User: The target is glucose-inhibited division protein B from Gammaproteobacteria, possibly a single domain of it: MRFARSLPLIAAATTWLMLSACGGEEPAAQVPLMVLASQPASHDGQMITTQGVVRYVEDPLHYWIEDEQLRRVGVEPDDMIAPHLGETVKVTGRFHYAPEEGRSLQLHQVEPLE

The starting antibody Fv, numbered sequentially along its heavy (H:) and light (L:) chains, is: VH: QVQLQESGPGLVKPSETLSLTCTVSGFSLSGRVLHWVRQAPGKGLEWLGVILPFGRKVYNTPFTSRLTISVDTSKNQFSLKLSSVTAADTAVYYCARANNFPPEHWGQGTLVTVSS VL: EIVLTQSPDFQSVTPKEKVTITCRASQSVSQYLHWYQQKPDQSPKLLIKHATELASGIPSRFSGSGSGTDFTLTINSLEAEDAATYYCQQEKNLQFTFGQGTKLEIK

Predicted starting complex, target first:
């Protein structure tokens, strides 16, 4: 029989299940600030990679990133982002949205863009 | 209430170092964005430099060899030193606090004259 | 280096008229362009931030517009107290440069 429909059935299926059972890290989707600002509820709870310029306000102190159209996402913790004030950064983190709290990103990674 | 006040000598001789202190009240200097700006008599505003959170400093490019900005948080003081002064450095000097980068709360300014 | 060029350098104006001052940047500064008012013997006062946002306590007769390289400050119905010098200022690359200023005088 030339057609090996003799499947890698069992080994392939077992391999797929084992890879799934290992539970990889949640991949971060690249989502521009424009999309996060226009469709924030669609991204609530997702791991997101985005970029913008680090901005802040005092009293109370908080940080955000923004694009050239001033679309904004709050960023935390302060310790991760404050060293990058005024820089353009690429950030990865968990996105949160609530109507009363706005848009925020809990940072996992900050990478300067030059 | 937020207040900033510049102080220093009114007269400095050419080739010497100009030293100014901005004393602040109504806020802590820790982690704040603070500017020095000057204005020669009858002229426009000239930005000199800024201190950012974590002590990062950025100077106006032509001043990088002569200008030093510093903070003493224990004294609530923000300071400027400008070395090798000439008559062109005669100006009113302002310190200012930013809320979100642009200088927003200004001191009243102090005149420094560079003259023999 | 980014250069801000204001126009006009000075203008003699009549109260209740509309006044327009322009600022042109030599490179795009996006929305990071601010306007200040300075009266004689006073510190500068922030009027407009981020091209269009009215600063706290500033009368609504002041407005800003533009983005990129071309910006406008408008005083919709001039009052005598608006006689001052006006500066634009930008912050790209953490270089907080000012325009040369525009002086408004009352006729």
């Amino acid at each position: 029989m030339r057609f090996a429909r003799s499947l890698p059935l069992i080994a392939a299926a077992t391999t797929w299940l084992m890879l799934s059972a290992c539970g990889g890290e949640e991949p971060a989707a690249q989502v521009p600030l424009m999309v996060l600002a226009s469709q924030p509820a669609s991204h609530d709870g997702q791991m997101i990679t985005t970029q913008g310029v680090v901005r802040y306000v005092e009293d109370p102190l908080h940080y955000w990133i923004e694009d050239e159209q001033l679309r904004r996402v709050g960023v935390e913790p302060d310790d991760m982002i404050a060293p990058h004030l005024g820089e353009t950064v690429k950030v990865t983190g968990r996105f949160h949205y609530a109507p009363e709290e706005g848009r925020s990103l809990q940072l996992h990674q900050v990478e300067p863009l030059e | 209430q937020v207040q900033l006040q510049e102080s220093g000598p009114g007269l400095v001789k050419p080739s010497e170092t100009l030293s100014l202190t901005c004393t602040v009240s109504g806020f802590s200097l820790s982690g704040r964005v603070l500017h020095w700006v000057r204005q020669a008599p009858g002229k426009g505003l000239e930005w000199l430099g800024v201190i950012l959170p974590f002590g990062r400093k950025v100077y106006n490019t032509p001043f990088t060899s002569r200008l030093t900005i510093s903070v003493d948080t224990s004294k609530n003081q923000f300071s400027l030193k400008l070395s090798s002064v000439t008559a062109a450095d005669t100006a009113v000097y302002y310190c200012a606090r930013a809320n979100n980068f642009p200088p927003e709360h200004w001191g009243q300014g102090t005149l420094v004259t560079v003259s023999s | 280096e980014i250069v801000l060029t204001q126009s006009p350098d000075f203008q003699s104006v009549t109260p209740k008229e509309k006044v327009t001052i322009t600022c042109r940047a030599s490179q795009s500064v996006s929305q990071y362009l601010h306007w200040y008012q300075q009266k004689p013997d006073q510190s500068p006062k922030l009027l407009i931030k981020h091209a269009t946002e009215l600063a706290s306590g500033i009368p609504s007769r002041f407005s800003g517009s533009g983005s990129g390289t071309d910006f406008t400050l408008t005083i919709n119905s001039l009052e005598a107290e608006d006689a001052a010098t006006y500066y634009c200022q930008q912050e790209k690359n953490l270089q907080f440069t000012f325009g040369q200023g525009t002086k408004l005088e009352i006729k």

All structures and binding outcomes here are predictions, with no experiment behind them.

The first trial combines H:p.Arg56His, H:p.Asn99Leu and H:p.Phe101Val. What happens?

Advisor: In CDR-H2, H:Arg56 forms a salt bridge with target Glu87 and hydrogen-bonds to the Leu85 backbone. In CDR-H3, H:Asn99 hydrogen-bonds to the backbone of target Glu58, while H:Phe101 rests against target Arg55, Leu85 and Gly86. Computed binding goes down relative to the starting design, our reference. No reliable pose emerges, and the mutations' effects cannot be separated.

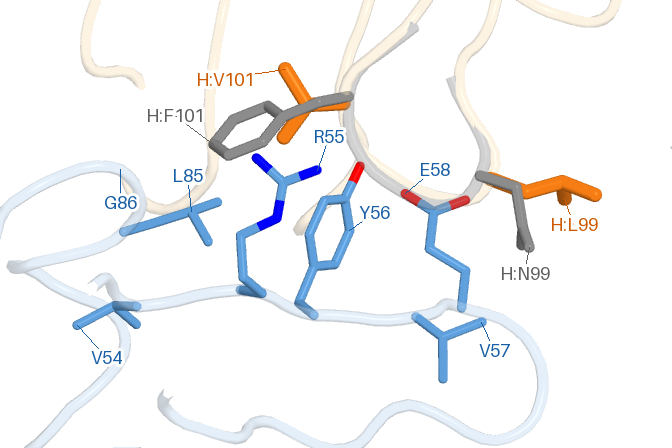
H:p.Phe101Val and H:p.Asn99Leu are overlaid on the reference pose near target Arg55, Glu58 and Leu85, with old side chains gray, new ones orange and target residues blue. Each close-up shows one of several predicted models, with close polar atoms joined by dashes; the text goes by what most predictions agree on, which may be fewer bonds.

User: What about H:p.Phe101Tyr alone?

Advisor: This adds a hydroxyl to the ring lying against target Arg55, Leu85 and Gly86. The variant underperforms in silico. Its placement is uncertain, but the patch may lack room or a partner for that polar group.

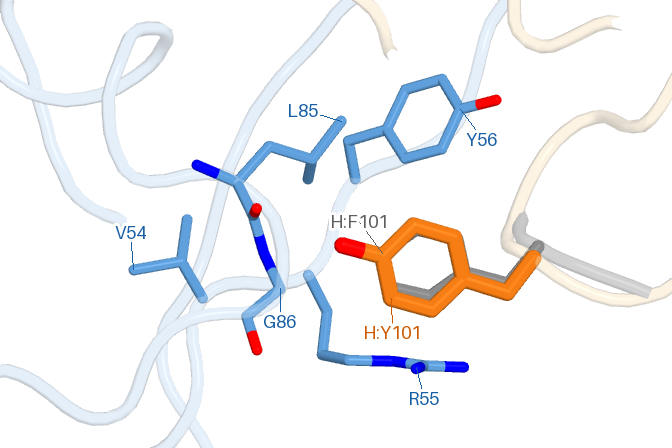
H:p.Phe101Tyr is overlaid on the reference pose beside target Arg55, Leu85 and Gly86.

User: How do H:p.Gly31Lys, H:p.Arg32Asn and L:p.Glu91Gln fare together?

Advisor: In CDR-H1, H:Gly31 grazes target Glu58, and H:Arg32 forms salt bridges with target Glu58 and Asp59. L:Glu91, in CDR-L3, pairs with target Arg55. Predicted affinity decreases, with no dependable pose. Removing complementary charges is a plausible cause, though no mutation is isolated.

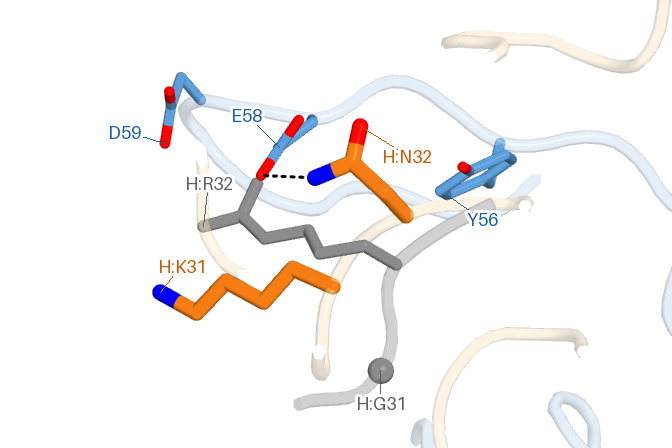
H:p.Arg32Asn and H:p.Gly31Lys appear with target Tyr56, Glu58 and Asp59.

User: And H:p.Arg97Tyr?

Advisor: H:Arg97, in CDR-H3, also forms salt bridges with target Glu58 and Asp59. The result is a predicted loss. Tyrosine's contacts are unresolved, but a neutral ring probably serves these carboxylates less well than a positive charge.

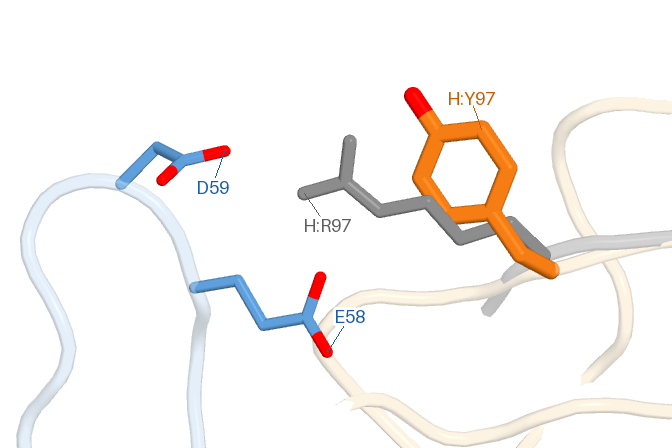
H:p.Arg97Tyr is superimposed on the reference pose by target Glu58 and Asp59.

User: What does H:p.Arg97Trp do?

Advisor: It replaces the same partner of target Glu58 and Asp59, and computed binding goes down. No clear binding mode is found. Tryptophan can donate a hydrogen bond, but that presumably cannot replace the charge.

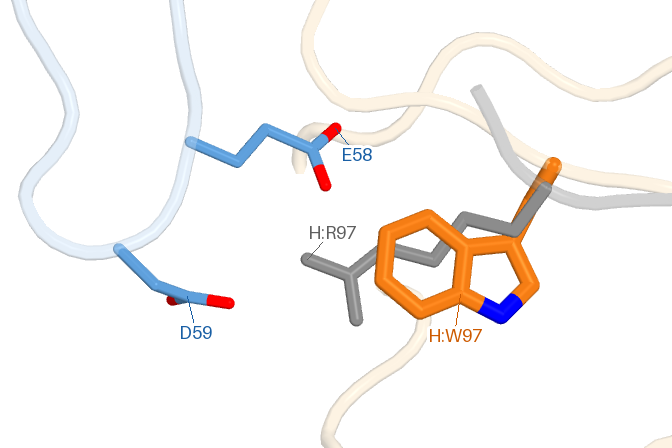
H:p.Arg97Trp is superimposed on the reference pose by target Glu58 and Asp59.

User: What comes of H:p.Phe101Gly, L:p.Ser30Ile and L:p.Tyr32Trp?

Advisor: H:Phe101 covers target Arg55, Leu85 and Gly86. In CDR-L1, L:Ser30 hydrogen-bonds to target Glu68, while L:Tyr32 lies against target Arg55 and hydrogen-bonds to Glu66. The combination underperforms in silico and cannot be placed reliably. Losing the phenyl ring or either hydroxyl could contribute.

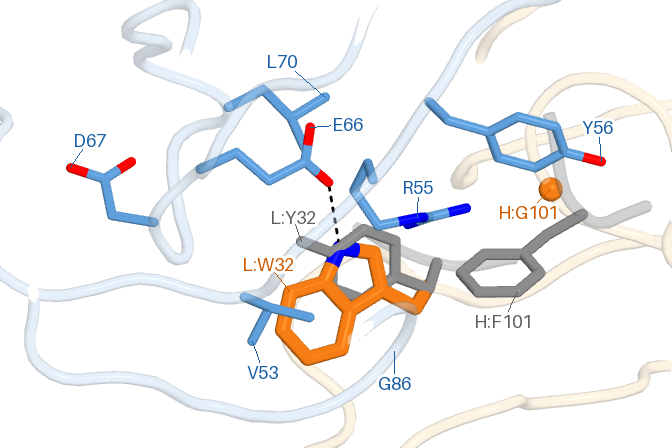
L:p.Tyr32Trp and H:p.Phe101Gly are shown with target Arg55, Glu66 and Gly86.

User: How about H:p.Arg97Asn?

Advisor: A small polar residue replaces the arginine that reaches target Glu58 and Asp59. Predicted affinity decreases, leaving the pose uncertain. Since small and bulky neutral replacements alike fall short, lost charge is a likelier explanation than crowding.

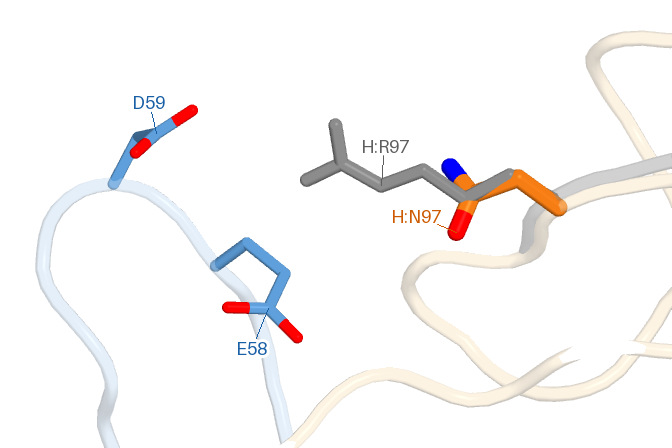
H:p.Arg97Asn is shown with target Glu58 and Asp59.

User: What if H:p.Arg32Tyr, H:p.Asn100Val and H:p.Phe101Leu are combined?

Advisor: H:Arg32 pairs with target Glu58 and Asp59, the H:Asn100 backbone hydrogen-bonds to target Arg55, and H:Phe101 contacts target Arg55, Leu85 and Gly86. This trial gives a predicted loss, without a trustworthy pose. The missing charge or altered CDR-H3 packing may be responsible.

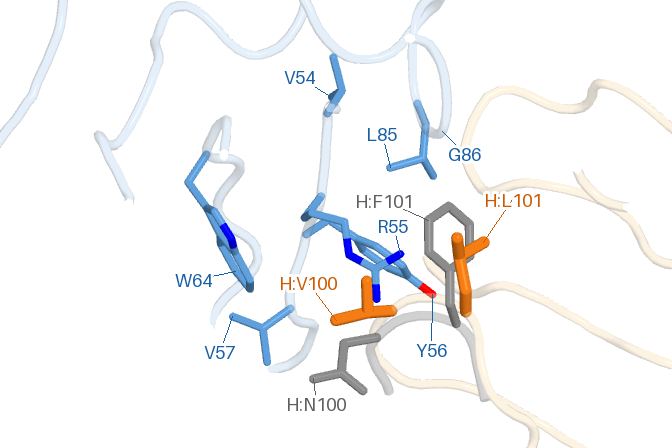
H:p.Phe101Leu and H:p.Asn100Val are overlaid on the reference pose near target Arg55, Trp64 and Leu85.

User: What is the effect of H:p.Pro102Ala?

Advisor: H:Pro102 sits in CDR-H3 with no consistent target contact. The variant outperforms the reference in silico and replaces it. Alanine makes no lasting contact either, but nearby H:Asn100 gains a hydrogen bond to target Arg55 and packing against Trp64. Removing proline's backbone constraint may let the loop settle more favorably.

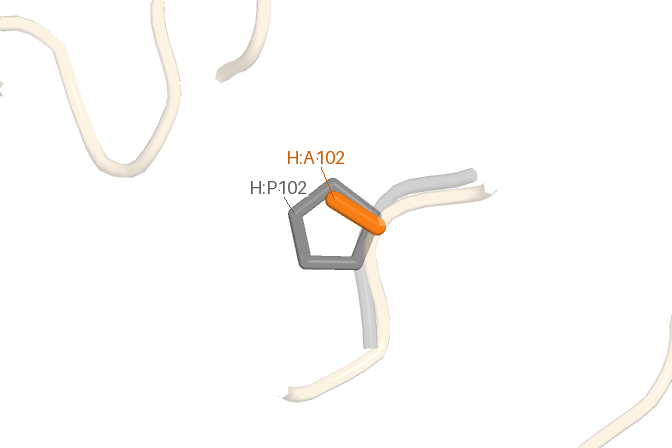
H:p.Pro102Ala is shown with no target residue near enough to draw.

User: On that background, how does H:p.Arg32Tyr do alone?

Advisor: In this reference, H:Arg32 lies against target Glu58 and forms a salt bridge with it. Computed binding goes down. The new contacts are unclear, but aromatic packing apparently cannot substitute for the ion pair.

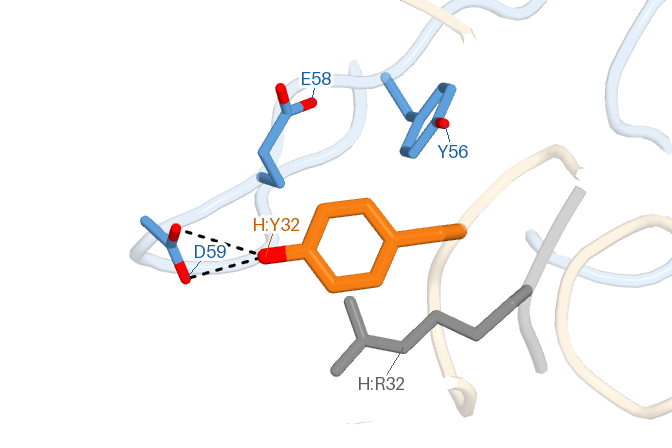
H:p.Arg32Tyr appears with target Tyr56, Glu58 and Asp59.

User: And H:p.Arg32His?

Advisor: This exchanges the same partner of target Glu58. Predicted affinity decreases, and no convincing pose results. Histidine is shorter and mostly uncharged at neutral pH, so, like tyrosine, it suggests a need for a long, positive side chain.

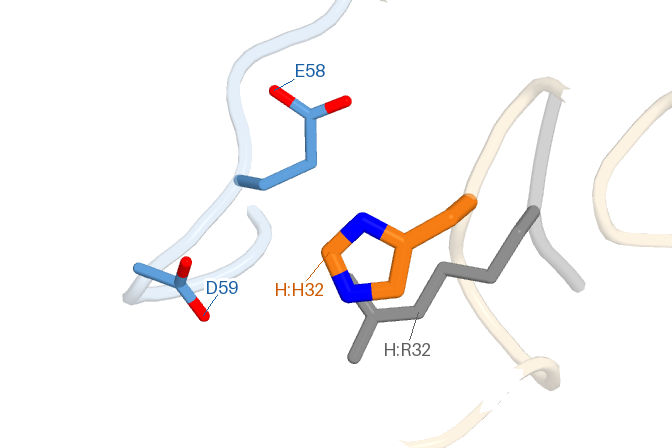
H:p.Arg32His appears with target Glu58 and Asp59.

User: What happens with H:p.Val33Asn?

Advisor: H:Val33, in CDR-H1, nestles against target Tyr56. The mutation brings a predicted loss, with unresolved geometry. An amide is costlier to remove from water and probably suits this aromatic neighbor less well.

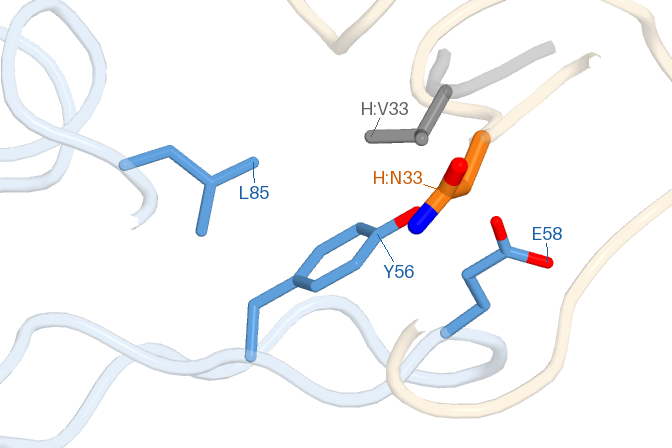
H:p.Val33Asn is shown with target Tyr56, Glu58 and Leu85.

User: How does H:p.Phe54Thr fare?

Advisor: H:Phe54, in CDR-H2, rests on target Ala82 and Pro83. Computed binding goes up, making this the reference. Threonine only brushes target Tyr63 and Ala82, and H:Pro53 gains packing against target Leu61. Meanwhile, H:Arg56 loses its bonds to target Leu85 and Glu87, and H:Asn100 its packing against target Trp64. These contacts do not readily explain the gain.

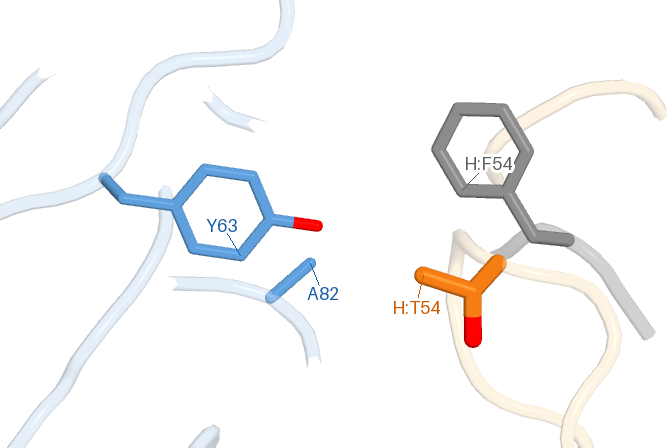
H:p.Phe54Thr is shown near target Tyr63 and Ala82, with the previous binder overlaid on the new pose.

User: What about H:p.Thr54Phe with H:p.Gly55Asp and H:p.Pro103Leu?

Advisor: H:Thr54 lightly touches target Tyr63 and Ala82, while H:Gly55 in CDR-H2 and H:Pro103 in CDR-H3 have no persistent target contact. Predicted affinity increases, and all three mutations enter the reference.

The restored H:Phe54 again meets target Ala82 and Pro83, whereas H:Asp55 and H:Leu103 make no stable contact. H:Arg56 regains its bonds to target Glu87 and the Leu85 backbone, and also hydrogen-bonds to the Pro83 backbone. H:Pro53 leaves target Leu61, and H:Phe101 loses a backbone hydrogen bond to target Tyr56. Reverting H:Thr54 alone would merely recreate the previous reference, so one or both of the other mutations likely help, perhaps by reshaping their loops.

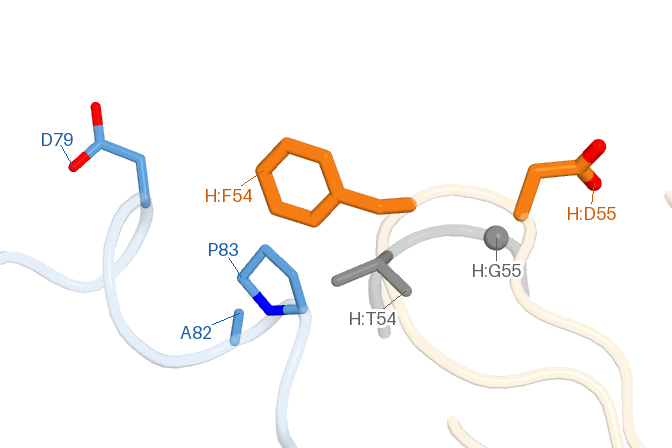
H:p.Thr54Phe and H:p.Gly55Asp are shown near target Asp79, Ala82 and Pro83, with the previous binder overlaid on the new pose.

User: What does L:p.Gln31Arg do?

Advisor: L:Gln31, in CDR-L1, skims target Glu68 and Leu70. Computed binding is essentially unchanged, so the reference stays. Arginine leans on target Leu70 but forms no salt bridge with Glu68, which may be why its charge adds little.

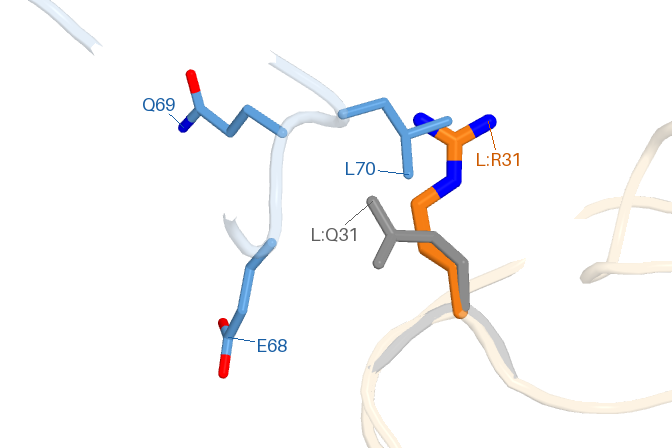
L:p.Gln31Arg appears with target Glu68, Gln69 and Leu70.

User: And L:p.Tyr32Phe?

Advisor: L:Tyr32 lies against target Arg55 and Glu66 and hydrogen-bonds to the latter. The variant underperforms in silico. Phenylalanine keeps that packing and also reaches target Leu70, but the hydrogen bond is gone, suggesting that the hydroxyl matters.

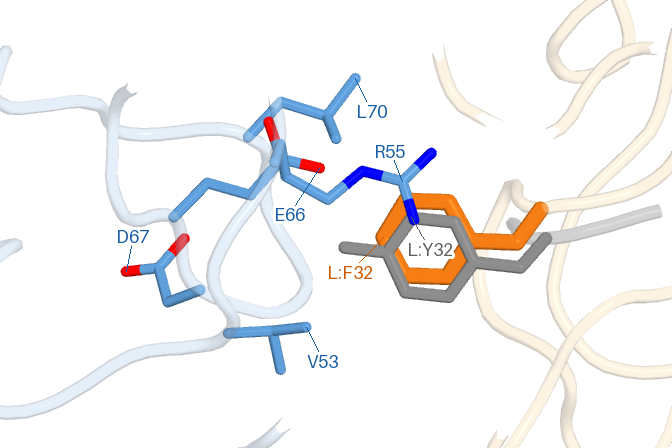
L:p.Tyr32Phe appears with target Arg55, Glu66 and Leu70.

User: Which design is best overall?

Advisor: The reference carrying H:p.Gly55Asp, H:p.Pro102Ala and H:p.Pro103Leu shows a large predicted gain over the start, with moderate confidence in its modelled interface. Its sequence is: VH: QVQLQESGPGLVKPSETLSLTCTVSGFSLSGRVLHWVRQAPGKGLEWLGVILPFDRKVYNTPFTSRLTISVDTSKNQFSLKLSSVTAADTAVYYCARANNFALEHWGQGTLVTVSS VL: EIVLTQSPDFQSVTPKEKVTITCRASQSVSQYLHWYQQKPDQSPKLLIKHATELASGIPSRFSGSGSGTDFTLTINSLEAEDAATYYCQQEKNLQFTFGQGTKLEIK

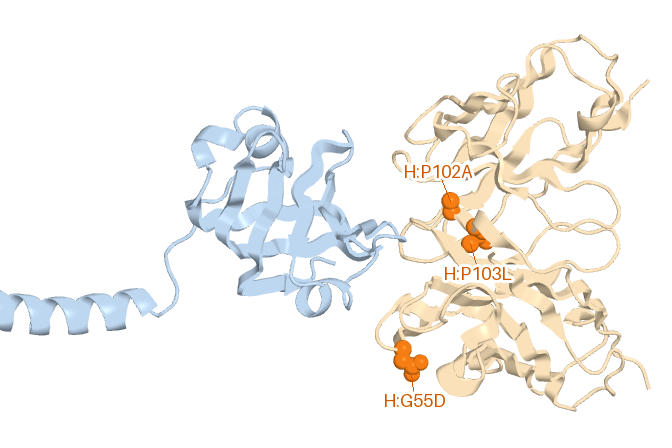
The final complex shows the target in pale blue, the binder in pale orange and side chains differing from the start as orange spheres.

User: What does this target want from a binder?

Advisor: The predictions favor arginines at H:32 and H:97 facing target Glu58 and Asp59, nonpolar H:Val33 against target Tyr56, and H:Phe101 over target Arg55, Leu85 and Gly86. They also favor L:Tyr32, with its hydroxyl bonded to target Glu66. In the model, L:His50 and L:Glu91 engage target Arg55 and H:Arg56 pairs with target Glu87, though none is tested alone. Position H:54 is more tolerant, accepting phenylalanine or threonine.

The predictions argue against neutralizing H:Arg32 or H:Arg97, making H:Val33 polar, adding a hydroxyl to H:Phe101 or removing it from L:Tyr32. They favor keeping those contacts while adjusting neighboring loop residues that do not steadily touch the target, most clearly by replacing H:Pro102 with alanine.